# Reading a nanobody interface with an IclR regulator

The target is an IclR family transcriptional regulator from Natrialbaceae.

Target sequence: MGTDNEPRRIQSADRVCDILEHLRETESATVSEVADAVGLSPGTAHTYLSTLESRGFVRKHDDVYRLGLELLPYGDQVRLQNDLYRAATEEIHRLAHDSDACAHLMTEYDGRLLIFQESFGENAIGMDFHPRKRERPQSMLHCTAAGKAILAHMPDYRVAQIIETHGLASYTSSTVTDEAELAAELEQIRERGFALNDQEQMRGLRAVGAPIRYDGEHVVGAVSLSGGASNWSGERFRQELPEKVMRAANAIEVNLHSELSGTERPFV

Starting nanobody, numbered sequentially along its chain: QLQLVESGGGLVQAGGSMRLSCAASGSIENRLMGWHRQAPGKQRELVAAISSAFTYIDDSVKGRFTISRDNTKNTVYLQMNSLKVEDTAVYYCARSDRKKGGEWYWGQGTQVTVSS

The predicted pose of the binder on its target:
Amino acid sequence: MGTDNEPRRIQSADRVCDILEHLRETESATVSEVADAVGLSPGTAHTYLSTLESRGFVRKHDDVYRLGLELLPYGDQVRLQNDLYRAATEEIHRLAHDSDACAHLMTEYDGRLLIFQESFGENAIGMDFHPRKRERPQSMLHCTAAGKAILAHMPDYRVAQIIETHGLASYTSSTVTDEAELAAELEQIRERGFALNDQEQMRGLRAVGAPIRYDGEHVVGAVSLSGGASNWSGERFRQELPEKVMRAANAIEVNLHSELSGTERPFV
Amino acid sequence: QLQLVESGGGLVQAGGSMRLSCAASGSIENRLMGWHRQAPGKQRELVAAISSAFTYIDDSVKGRFTISRDNTKNTVYLQMNSLKVEDTAVYYCARSDRKKGGEWYWGQGTQVTVSS
């Protein structure tokens, strides 16, 4: 236990993290661009990149560096060790097939929405989303059905922290960008048990979502369905699909409890 | 840079009331501000928080404590009523960090002691 509130930091470890974050955000960078982004000389930046390349965390092609393949097995392990992911796998596939739509299992990380699993029904309308773009953490909690379902069951101070950190960016004319308006919508979501995304993330896209909770209180993620707005109208959008999603969320909650021992909380 | 100065602590009899104040060196408008407390041998815990649209009060003090702010004075208040011996702690004013992780910047704290 140190004499202050913060442990000492290792500068070289921070630099490695900064480099990886920069490559994640920009997709690729030259040695010079990395050096400028993280405040290193080109020679020092080259040494970091060479070290990371030797371990497979970055990959050089021509004169440009990108994230390396070694990150894939790390990502796989993160999913496999996650209790929510394991509890939900079969239910997400069943939901997508039964609704003939796109189903997602999502969680919150650092105020950002993370997709753990995606499944498509046979005739699901595919928005042309590259999986990498949809799997990156993004500050889209306020404009997605899964995100709003998660927010609705967080303590209010956490919601306020997320808004302060990430903002309420506008994506369409339907996006909720006012904090008080969002608070009111989250209250309605808590009362009815599901969230709606009525073209708030993207024009032409509708979604419904339900929270996944442990012990009926602690939100650990959400399940959602999405599809094209033209096929999702009336009672289908506002009643039928929400009921399917809530049933799936319920089944996942049951699986989660049955897979945990005694007094343990899920690892999510 | 940021300075948070708590005041108003001290000794109070159980059942009594006390108001803590936190003066900030900069604007608190549009910021999430909070009060944490740390009892002897316990971990620091969030007691109350306030932003422009949200107010949080921990269940252990709901109905007894209220949080408010005065943006013109850059001051946050914690009104504590019906105090109990278990409310004895060092109370810290805090401002949420806009950076990732939702960390807090802390004041130095003020002691509140509730005697039976």

All structures and outcomes here are computed predictions, not measurements.

## The CDR2 loop and its neighbours

Problem: Binder S51 grazes target A160 and E179, while binder S96 grazes target Q161 and E164. Is S51→W with S96→K predicted to improve on the starting design, our first parent?

Solution: No, it is a large step backward. The variant cannot be placed reliably on the target, perhaps because one or both larger side chains lack room.

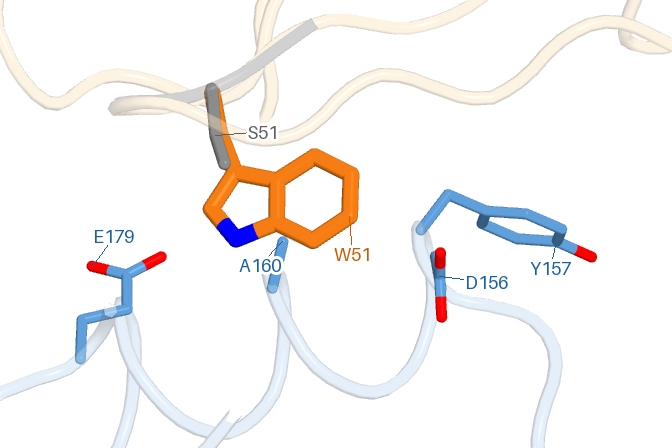
S51→W on the parent's pose, with the old side chain gray, the new one orange, and target D156, Y157, A160 and E179 blue. The close-ups each come from a single predicted structure, whose polar contacts are dashed; some don't hold up in repeat predictions, and the text doesn't count them.

Problem: Binder F54 rests against a helical patch of target D156, V159, A160, I163, E179 and A183. What is the predicted binding outcome of F54→L?

Solution: A large improvement, making this the parent. Leucine keeps those contacts except I163, and binder A53 gains target A180. The smaller hydrophobic side chain may let CDR2 settle more snugly.

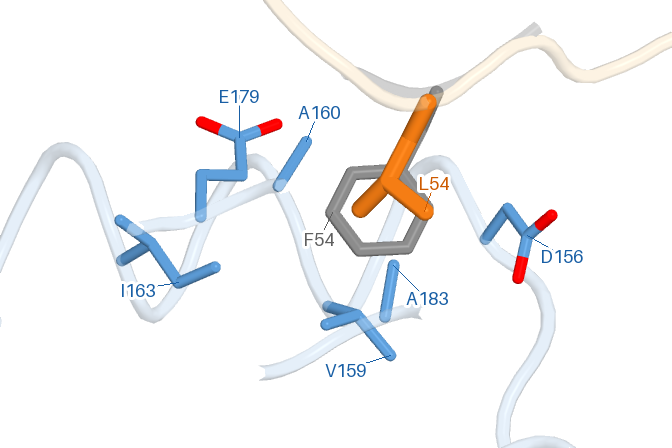
F54→L among target D156, V159, A160, I163, E179 and A183.

Problem: Binder E29, in CDR1, has no consistent partner, and binder T55 only brushes target D156. How does E29→S with T55→K compare with the parent?

Solution: It probably matches the parent, which stays. S29 remains unengaged and K55 still only brushes D156, so both seem peripheral.

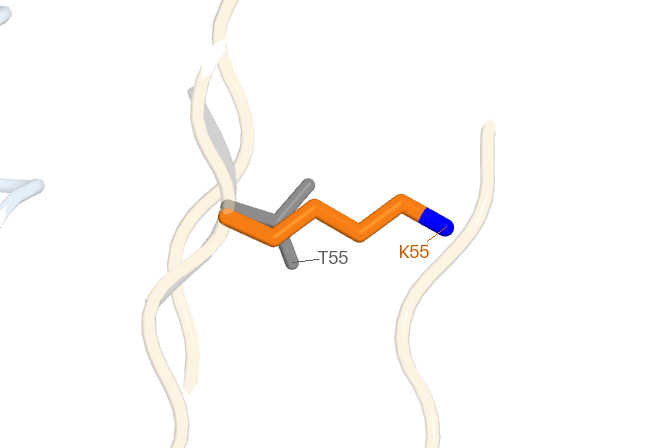
T55→K, with no target residue near enough to draw.

## CDR3 and the helical patch

Problem: Binder D97, in CDR3, makes no lasting target contact. Is D97→N predicted to be an improvement?

Solution: No, it is roughly equal, and the parent stays. N97 grazes target T165, apparently too lightly to matter.

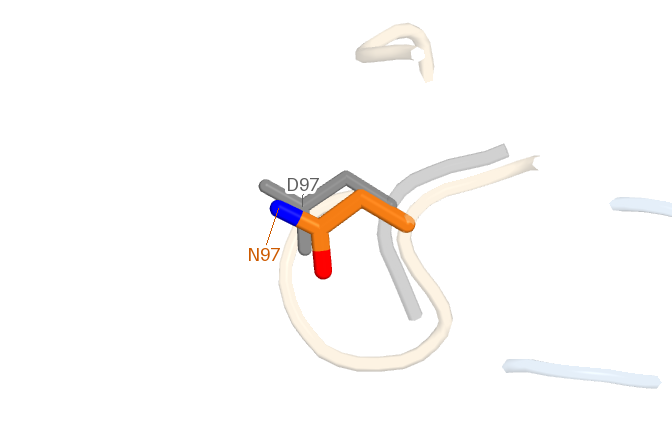
D97→N, with no target residue within drawing range.

Problem: Binder E103 lies near target E6, and both are negatively charged. What is E103→S expected to do to binding?

Solution: It brings no meaningful shift and is not kept. Serine removes the like-charge pairing and brushes target D4, suggesting that the repulsion costs little.

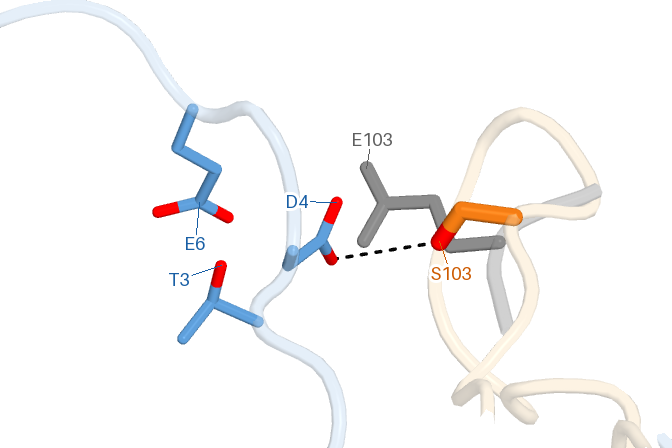
E103→S near target T3, D4 and E6.

Problem: Binder L54 fits against the helical patch, while binder R98 leans on target E164 and makes a backbone hydrogen bond with T165. How does L54→W with R98→N fare?

Solution: It probably falls far below the parent, and no dependable pose emerges. Tryptophan may crowd the patch, or asparagine may forfeit arginine's contacts; this pair cannot separate the causes.

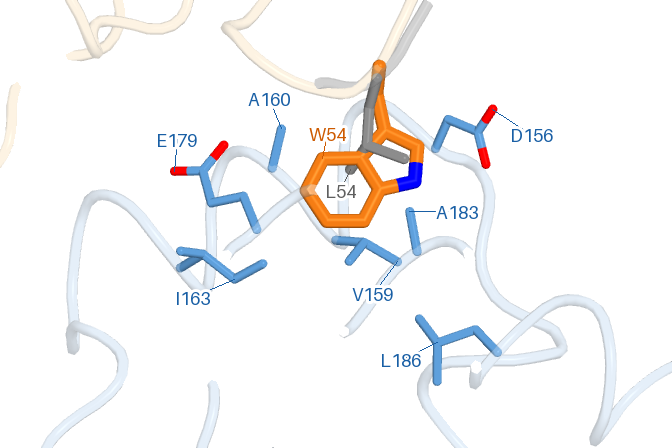
L54→W amid target residues including V159, I163, A183 and L186.

Problem: Binder G102 skims target R158 and Q161. Should we expect G102→K to beat the parent?

Solution: No, the prediction is about level, so glycine stays. Lysine lies against target R158, and binder G101 gains a backbone hydrogen bond with target Q161. Repulsion between the positive side chains may cancel these gains.

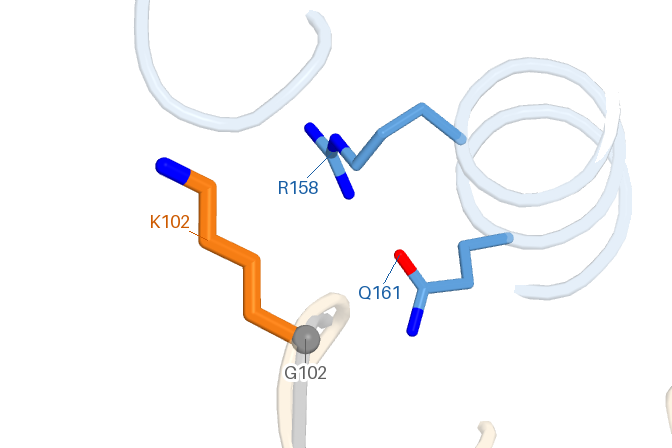
G102→K beside target R158 and Q161.

## Around target Y157 and E179

Problem: Binder Y56, in CDR2, sits against target P155 and Y157, while binder D97 has no steady partner. What is the modelled effect of Y56→W with D97→N?

Solution: An improvement, and both swaps enter the parent. W56 keeps the same partners and N97 grazes target T165, although binder R31 loses its packing against target E164. Since D97→N alone changes little, tryptophan's broader ring likely supplies the gain.

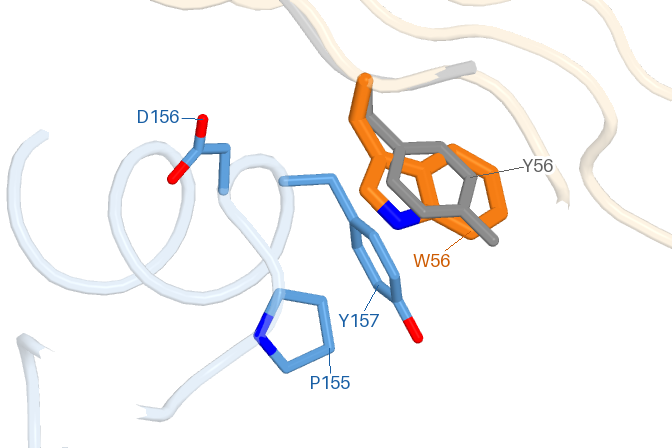
Y56→W against target P155, D156 and Y157.

Problem: Binder S51 now hydrogen-bonds to target E179, and binder R98 still engages target E164 and T165. How does S51→R with R98→G measure up?

Solution: It probably underperforms the parent by far. R51 forms a salt bridge with E179 and meets target A160 and E164, but G98 hardly reaches the target. Binder S52 also loses its hydrogen bond to E179, and binder A53 its packing there. These losses plausibly outweigh the salt bridge.

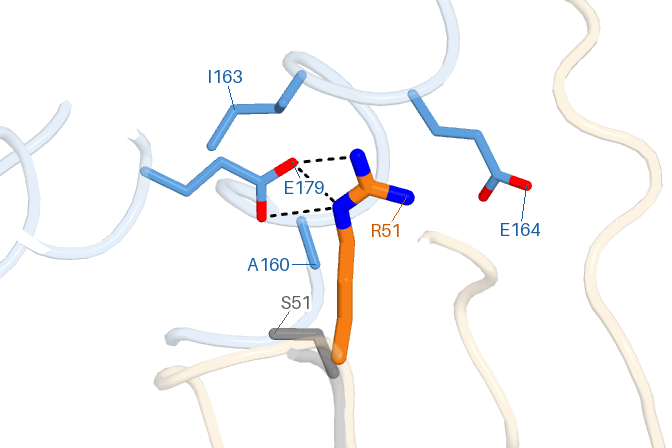
S51→R among target A160, I163, E164 and E179.

Problem: Binder A49 lightly touches target Y157, and binder L54 now covers target D156, V159 and A160. Is A49→L with L54→I a predicted improvement?

Solution: No, a step backward. L49 presses against Y157 and I54 keeps leucine's partners, but the pose shifts. Target E164 gains packing from binder L32 and a salt bridge from binder R98. Meanwhile, binder W56 leaves target P155, and the hydrogen bonds from binder S96 and R98 to target E164 and T165 disappear. Added bulk or altered branching may push the binder into a poorer fit.

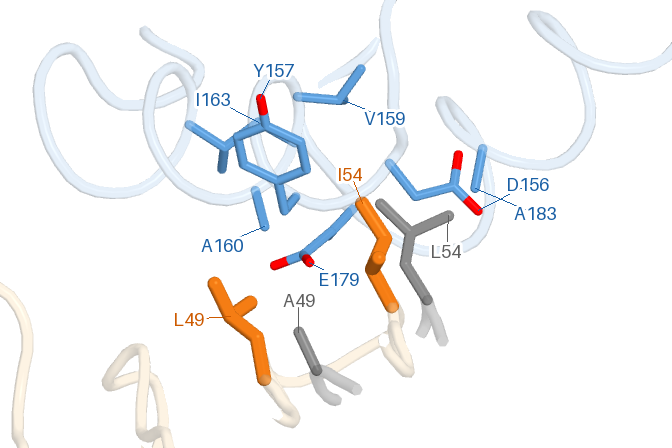
L54→I and A49→L with target residues including D156, Y157, V159 and A160.

Problem: Binder W56 lies against target P155 and Y157. What happens to predicted binding with W56→M?

Solution: A large reduction. Methionine contacts target D156, Y157 and A160 but leaves P155. Binder L54 trades target D156 for E179, binder S52 loses its hydrogen bond to E179, and binder A53 loses target A180. A flat aromatic ring may position CDR2 in a way that a flexible chain cannot.

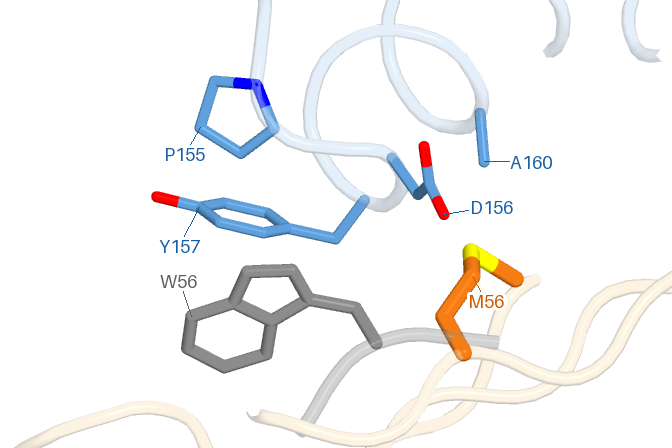
W56→M beside target P155, D156, Y157 and A160.

## Along the target helix from D156 to E164

Problem: Binder L54 covers target D156, V159 and A160, and binder G102 skims target Q161. How does L54→K with G102→N compare with the parent?

Solution: It probably does far worse, and the variant has no trustworthy placement. Burying lysine's charge against valine and alanine could be costly, though neither swap is tested alone.

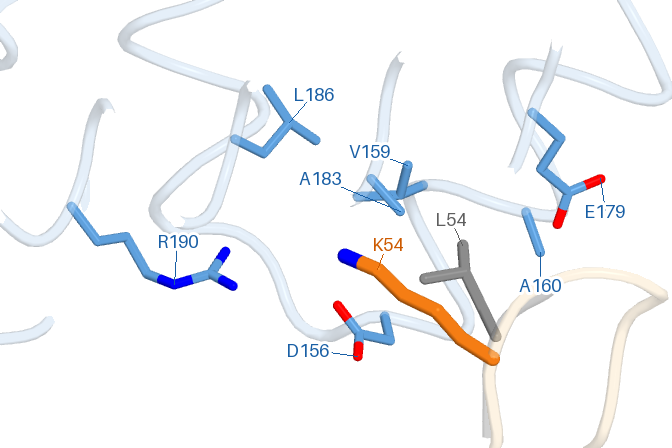
L54→K on the parent's pose, near target residues including D156, V159, A160 and E179.

Problem: Binder S96, in CDR3, hydrogen-bonds to target E164. Is S96→R predicted to improve binding?

Solution: No, it is a large setback, with no reliable pose to inspect. Arginine complements glutamate's charge but may be too long for this space.

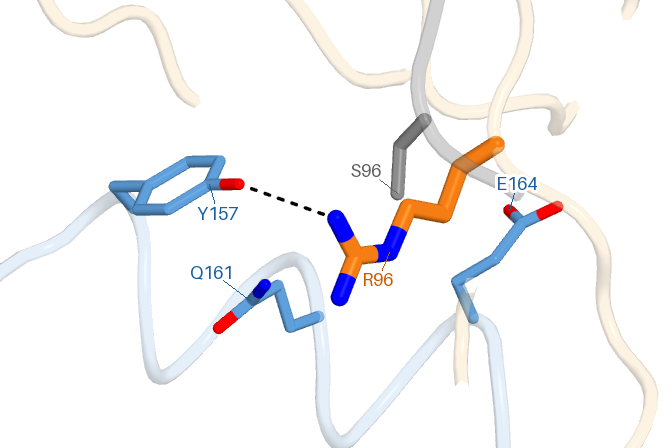
S96→R near target Y157, Q161 and E164.

Problem: The parent retains S96 and its hydrogen bond to target E164. What is the computed outcome of S96→H?

Solution: An improvement, and it is kept. Histidine preserves the hydrogen bond while nestling against target Q161 and E164. Binder R31 regains its packing against E164, and binder W56 adds target D156. A compact polar ring seems to fill space that longer, charged chains overrun.

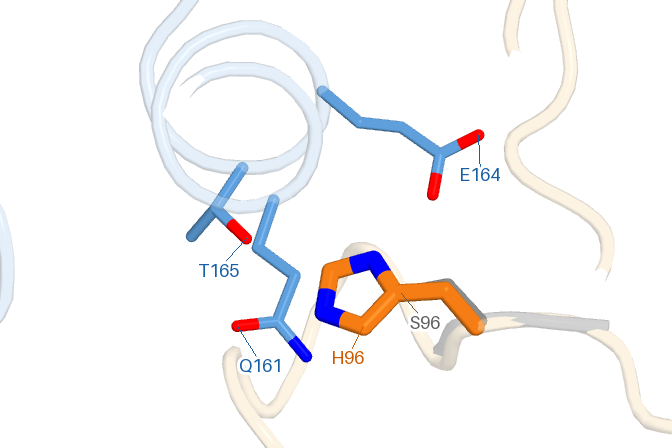
S96→H beside target Q161, E164 and T165.

## The whole interface

The best design carries F54→L, Y56→W, S96→H and D97→N. It is predicted to bind far better than the start, with a confidently modelled interface.

Final sequence: QLQLVESGGGLVQAGGSMRLSCAASGSIENRLMGWHRQAPGKQRELVAAISSALTWIDDSVKGRFTISRDNTKNTVYLQMNSLKVEDTAVYYCARHNRKKGGEWYWGQGTQVTVSS

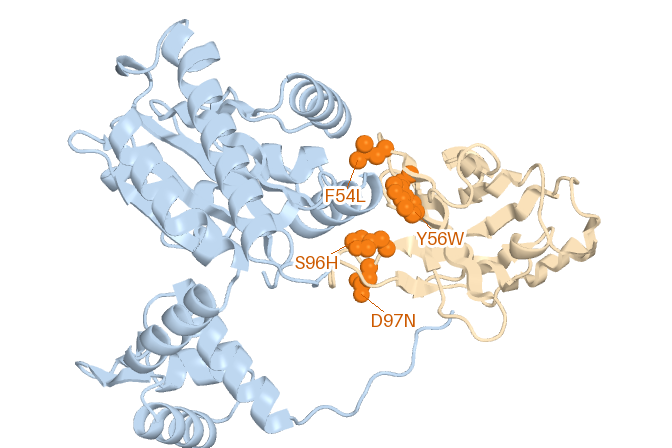
The final complex, with the target pale blue, the binder pale orange and the changed side chains as orange spheres.

In CDR2, the predictions favor leucine at 54 against target V159, A160 and A183, and a broad aromatic ring at 56 over target P155 and Y157. Small binder residues S51 and S52 supply hydrogen bonds to target E179. Around target E164, the predictions favor histidine at binder position 96, supported by R31's salt bridge and contacts from binder L32 and R98.

They disfavor arginine at binder position 96 and methionine at 56. With less certainty, because the swaps come in pairs, they also discourage bulk at 49 or 51, lysine at 96, shortening R98, and tryptophan, isoleucine or lysine at 54. The swaps tried at 29, 55, 97, 102 and 103 make little difference in variants that leave the core alone. On this acidic surface, a close fit appears to count for more than added positive charge.